Side-chain replacements in a nanobody against TsaE

The target was the tRNA threonylcarbamoyladenosine biosynthesis protein TsaE from Pseudomonadota: MLTIGSTDAMQRLGQRLADAARPGDTIALSGDLGAGKSTLARMILNALGFAGEVPSPTFALILPYDPPEVRIPVIHADFYRLDGAMELEELGLDAGDPALLIAEWPERVGGLAGPDTLELRITGSDASERRIDAQPGHNWQARWQQIAGELS

The starting nanobody, numbered sequentially along its chain, was: AVQLQASGGGFVQPGGSLRLSCAASGFTSSNYVIGWFRQAPGKEREFVSYITSIRGFTYYEDSVKGRFTISRDNSKNTVYLQMNSLRAEDTATYYCAAIEVGSGDRDEFPYWGQGTQVTVSS

This is the structural model for those sequences.
């Protein structure tokens, strides 16, 4: 569990996640509306090099980003509008895809657990303080421990 | 400014096919999304399909899956909607719309073309 007490601290989390992420990883963001999922997703993308404003369009569930806009390929997905379990292949997403997947509302597709998945649950939407509960997959365990140690 | 022109609408019998075109220009980013929307009289506008300029990811509203295909021809800056097995409930004005990734609008398609009418009737 990690406590984030400011926008600057959330931005540092985004930077550390971007530094640690590898092609083929998943960062799955859950939490209530307004918890900061989209803010963290944008901060990760900005830390990966994207200079513009990161959109969250109403009907564009999946937005890809490629080098040189970002330093590794990224797919930003927002599953909020989906209602029910769905396989990633139906969305054009494949578990073997070499892109970093940043997914908001992963529970809407039945979850995204796996060895290359870092699950982050964000709570505390009514204050500047956020609590981050992490469930790192096997291949994220050492990286997350270092990130959490550096930010605490 | 992004400009979009939808065309290719017409009158068709149930079970027939029609291909809509969306001519697009004025993008300042190579990363954008083009979508098709439709609105029947007295109904809310509804999403139909989109395609991304990066990697060509597509997505379809459930009622059109398997019948409609969105595609893109970069050489002509044109997006197509191939509509097969048309039904009476597909009757609507069809619009293409776009968003530029990184241009500032987070939650909406800010650029809209004028619509093209599709009428499916026996």
């Amino acid at each position: 569990m990690l406590t984030i007490g400011s926008t600057d601290a959330m931005q540092r989390l985004g930077q550390r996640l971007a530094d640690a992420a590898r092609p083929g990883d998943t960062i799955a963001l859950s939490g209530d509306l307004g918890a900061g999922k989209s803010t963290l997703a944008r901060m990760i993308l900005n830390a990966l090099g994207f200079a513009g404003e990161v959109p969250s369009p109403t009907f564009a569930l999946i937005l890809p980003y490629d080098p040189p806009e970002v330093r590794i390929p990224v797919i930003h997905a927002d599953f909020y509008r989906l209602d029910g379990a769905m396989e990633l292949e139906e969305l054009g997403l494949d578990a073997g895809d070499p892109a970093l997947l940043i997914a908001e509302w992963p529970e809407r597709v039945g979850g995204l657990a796996g060895p290359d998945t870092l699950e982050l649950r964000i709570t505390g939407s009514d204050a500047s303080e956020r609590r981050i509960d992490a469930q790192p997959g096997h291949n994220w365990q050492a990286r997350w421990q270092q990130i959490a140690g550096e930010l605490s | 400014a992004v400009q979009l022109q939808a065309s290719g609408g017409g009158f068709v019998q149930p079970g027939g096919s029609l291909r809509l075109s969306c001519a697009a220009s004025g993008f300042t980013s190579s990363n954008y999304v083009i979508g098709w929307f439709r609105q029947a009289p007295g109904k809310e506008r509804e999403f139909v399909s989109y395609i991304t300029s990066i990697r060509g990811f597509t997505y379809y509203e459930d009622s059109v899956k398997g019948r409609f295909t969105i595609s893109r021809d970069n050489s002509k800056n044109t997006v197509y909607l191939q509509m097969n097995s048309l039904r009476a409930e597909d009757t609507a004005t069809y619009y293409c719309a776009a968003i530029e990734v990184g241009s500032g609008d987070r939650d909406e398609f800010p650029y809209w073309g004028q619509g093209t009418q599709v009428t499916v009737s026996s």

However plausible they look, all structures and binding effects here were computed, not measured.

The first mutant carried I54D in CDR2, where isoleucine had rested against target P64 and D66. It was predicted to underperform the starting design, which stayed the reference, meaning the best design so far and the parent of the next mutant. The aspartate still touched P64, and binder Y50 picked up target L61, but the new negative charge sat near D66 and probably repelled it.

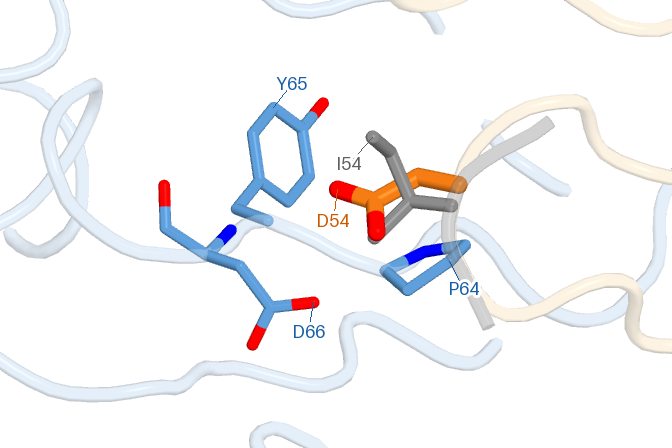
I54D beside target P64, Y65 and D66, with the old side chain gray, the new one orange and target residues blue. Throughout, dashed lines are the polar contacts of just the one model drawn; the text counts only contacts that most of the models share.

S29G removed a CDR1 serine that only grazed target E69. This replacement helped predicted binding and became part of the reference. Glycine made no lasting contact with the target, so the contacts did not explain the gain; extra backbone freedom may have suited the loop.

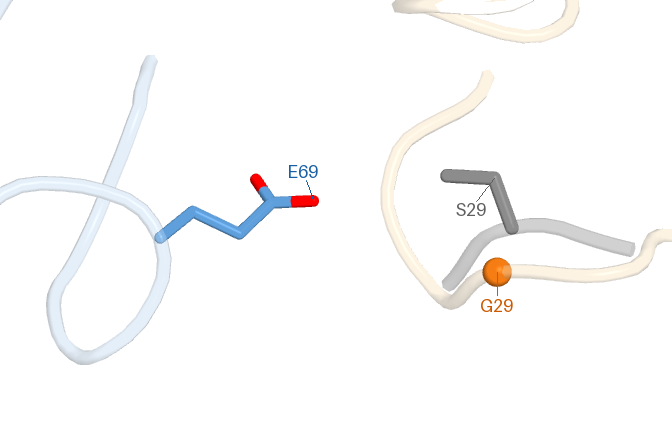
S29G near target E69.

Y50L replaced a CDR2 tyrosine that lay against target F59 and A60 and hydrogen-bonded to the backbone of L61 and I62. The mutant lost predicted affinity and was dropped. Leucine reached only A60 and had no polar group to offer the target backbone, which may have been the cost.

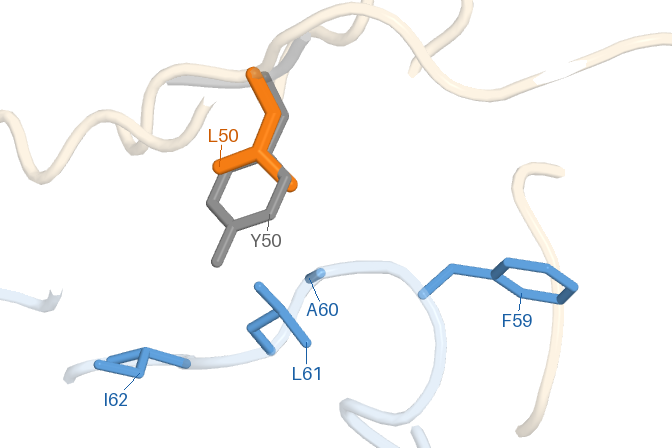
Y50L with target F59, A60, L61 and I62.

I54L exchanged the isoleucine against target P64 and D66 for its isomer. In the model, this left complex formation about unchanged, and the reference kept isoleucine. Leucine held both contacts, although binder N31 lost its hydrogen bond to target E69. Together with I54D, this suggested that a nonpolar side chain mattered more here than its exact branching.

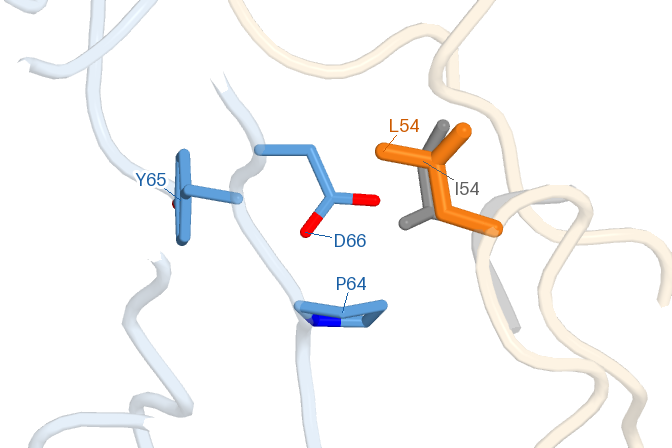
I54L beside target P64, Y65 and D66.

Y50E put glutamate in place of the tyrosine that engaged target F59 through I62. The binder was predicted to roughly match the reference, and the replacement was not kept. Like leucine, glutamate touched only A60. Meanwhile, binder R55 traded its salt bridge with target D97 for hydrogen bonds to the backbone of A95 and D97. That shift, or glutamate's polarity, may have compensated, so the missing tyrosine contacts alone could not explain Y50L.

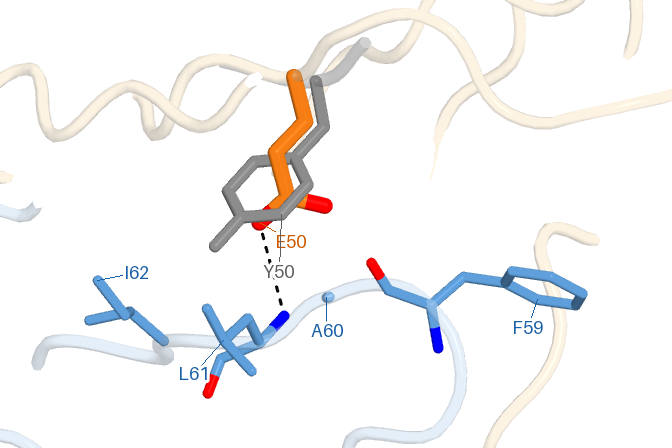
Y50E with target F59, A60, L61 and I62.

N31V changed a CDR1 asparagine that hydrogen-bonded to target E69 and the backbone of P64. It hurt computed binding badly and was discarded. The mutant could not be placed reliably on the target, leaving no new contacts to interpret. Valine's side chain cannot form hydrogen bonds, so the loss of a polar anchor was a plausible cause.

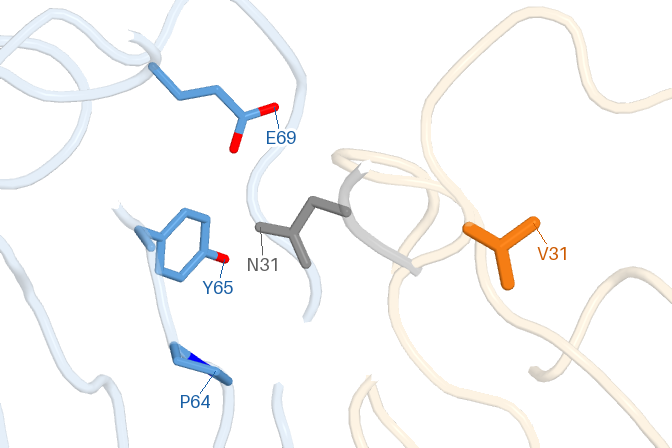
N31V laid onto the earlier design's pose, with target P64, Y65 and E69.

R106H altered a CDR3 arginine that formed a salt bridge with target E53 while pressing against the similarly charged R42. The mutant roughly kept its predicted affinity, and the reference stayed as it was. Histidine leaned on target P55 instead. Giving up an attraction and a repulsion together may have evened out.

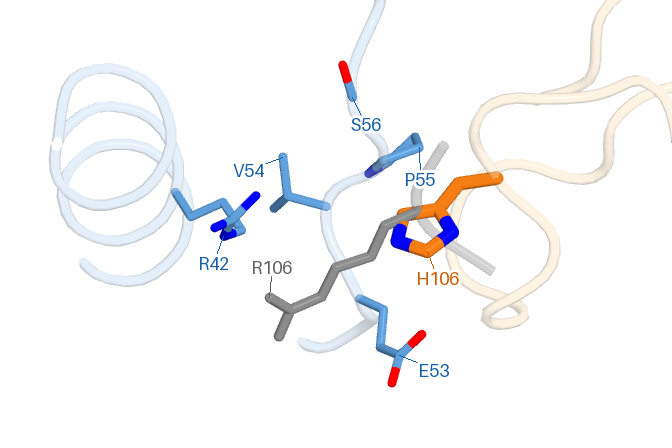
R106H among target R42, E53, P55 and S56.

G102N added a side chain to a CDR3 glycine whose backbone hydrogen-bonded to that of target E53. It was predicted to disfavor complex formation and was left behind. Asparagine met target F50, but the backbone bond disappeared, as did the contact between binder Y50 and target F59. The close approach of the backbones probably depended on glycine's small size or flexibility.

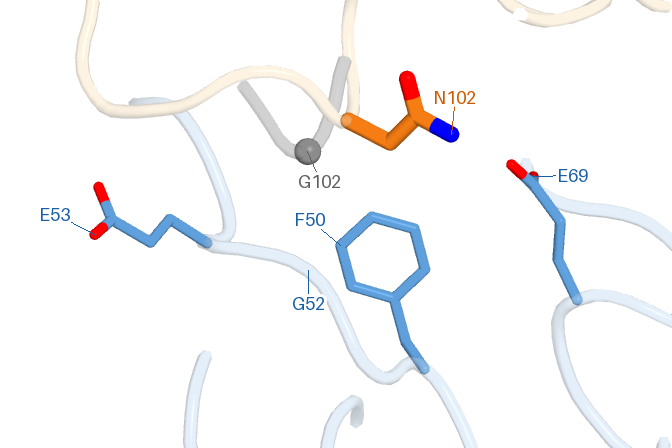
G102N with target F50, G52, E53 and E69.

G56N replaced a CDR2 glycine that had no consistent contact with the target. The binder was predicted to outbind the reference, so N56 was carried forward alongside G29. Asparagine found no stable partner on the target either. An effect on the loop bearing binder R55 and F57 was possible, but the contacts gave no explanation.

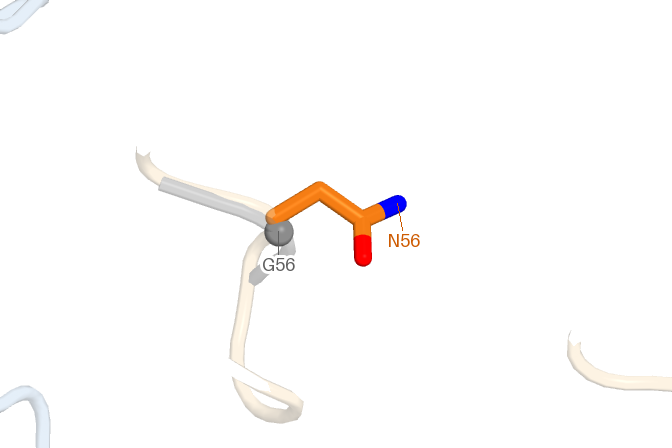
G56N, with no target residue close enough to be drawn.

R55L took away the CDR2 arginine that formed salt bridges with target D66 and D97. Modelled binding suffered severely, and the arginine stayed. No dependable bound arrangement emerged for this mutant. Most likely, a short, neutral leucine could not stand in for a long, positive side chain between those acidic residues.

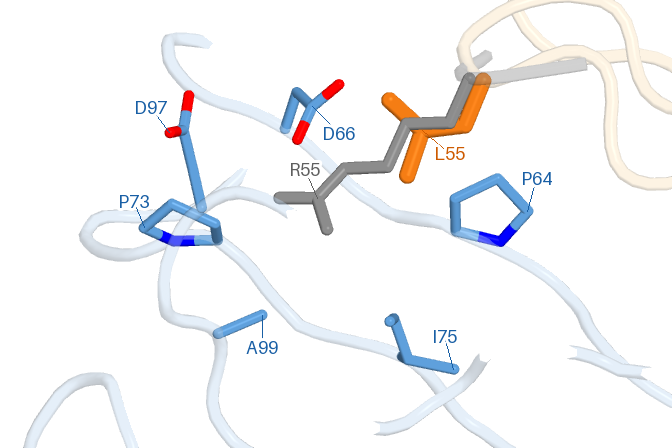
R55L with nearby target residues, including P64, D66 and D97.

R106V put valine in place of the arginine paired with target E53 and close to R42. The mutant held about the same predicted affinity and was not adopted. Valine merely brushed target P55 and S56, again suggesting that the arginine brought little net benefit.

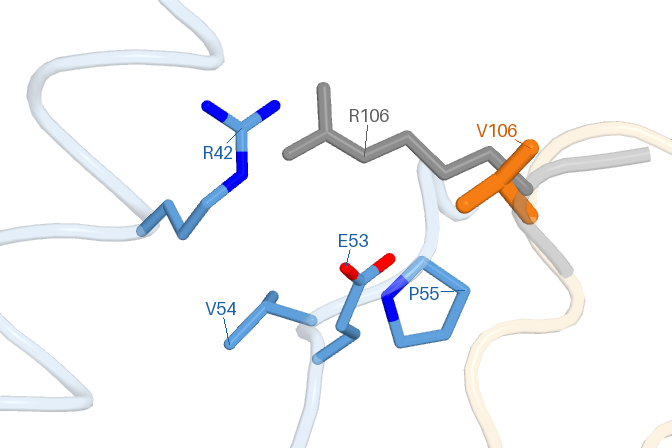
R106V near target R42, E53, V54 and P55.

V33I enlarged a CDR1 valine that sat against target A60. The prediction was that it disfavored complex formation, so valine remained. Isoleucine contacted target L63 instead, and binder Y50 lost its hydrogen bonds to the backbone of target L61 and I62. The extra bulk may have disturbed the local fit and left the tyrosine hydroxyl without a partner.

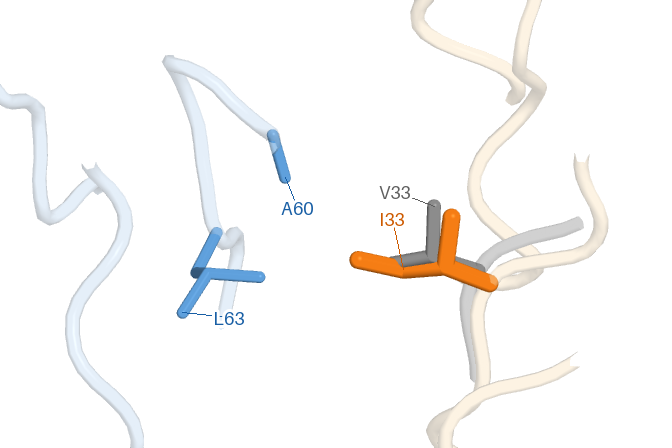
V33I with target A60 and L63.

Y50E was tried again, now with N56 present, replacing the tyrosine that still touched target F59 and A60 and bonded to the L61 and I62 backbone. The binder again about matched the reference in predicted binding, and tyrosine was retained. Glutamate touched only A60, and binder R55 swapped its salt bridge with target D97 for a bond to that residue's backbone. Binder F109 gained target A60, while binder F47 lost target F59. The surrounding interface seemed able to adjust to glutamate.

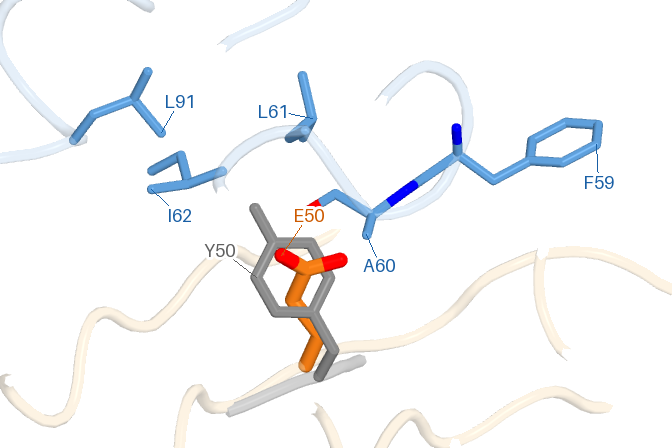
Y50E with target F59 through I62 and L91.

R106E reversed the charge of the arginine lying by target R42 and E53. This neither helped nor hurt computed binding appreciably, and it was not carried forward. Glutamate made no persistent target contact. With histidine and valine also tolerated, this position appeared to contribute little.

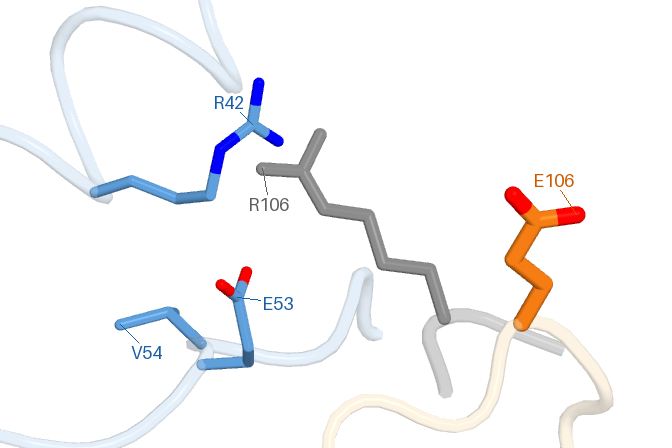
R106E near target R42, E53 and V54.

I99M changed a CDR3 isoleucine that only skimmed target A60. The mutant gained predicted affinity and became the reference. Methionine lightly touched target P55, A60 and L63, and binder V33 lost its contact with A60. More notably, binder E108 now lay against target P57 and hydrogen-bonded to the backbone of T58 and A60. The benefit may therefore have been indirect, with the flexible, unbranched methionine letting CDR3 settle against this target loop.

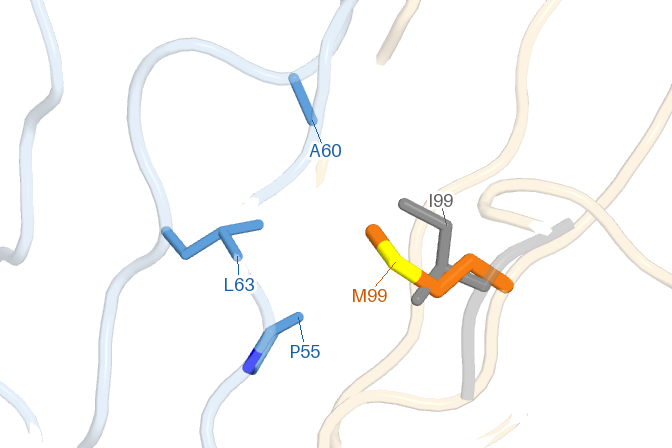
I99M with target P55, A60 and L63.

The best design overall combined S29G, G56N and I99M. It had a confidently modelled interface and was predicted to bind far better than the start: AVQLQASGGGFVQPGGSLRLSCAASGFTGSNYVIGWFRQAPGKEREFVSYITSIRNFTYYEDSVKGRFTISRDNSKNTVYLQMNSLRAEDTATYYCAAMEVGSGDRDEFPYWGQGTQVTVSS

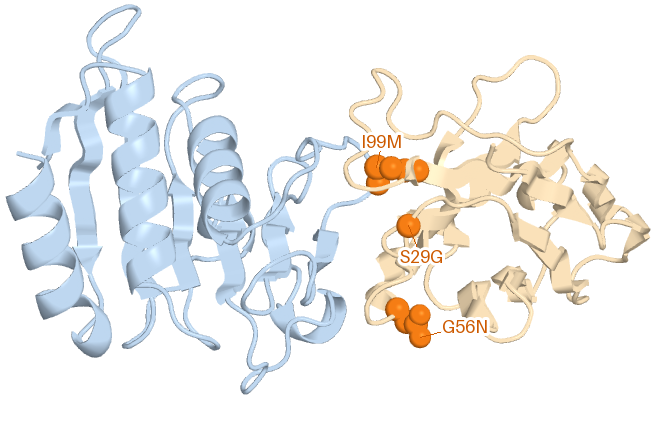
The whole final complex, with the target pale blue, the binder pale orange and the side chains that differ from the start as orange spheres.

Overall, the predictions favored a binder that covered the target's largely nonpolar stretch from P55 to Y65 with aromatic and aliphatic side chains. Binder F37, F47 and F109 gathered on target F59, binder F57 and Y59 covered a patch including target L61, I62, P64 and L91, and binder V101 met target P55 and Y65, although none of these positions was varied. The clearest polar requirements were binder N31, hydrogen-bonding to target P64 and E69, and the positive R55, facing target D66 and D97. Binder E108 added hydrogen bonds to the target backbone, and binder K65 formed a salt bridge with target E90.

Elsewhere on the binder, the predictions preferred glycine at 29 and 102, valine at 33, asparagine at 56 and methionine at 99. They accepted tyrosine or glutamate at 50, isoleucine or leucine at 54, and varied chemistry at 106. They argued against nonpolar replacements at 31 or 55, an acid at 54 beside target D66, leucine at 50, and added bulk at 33 or 102.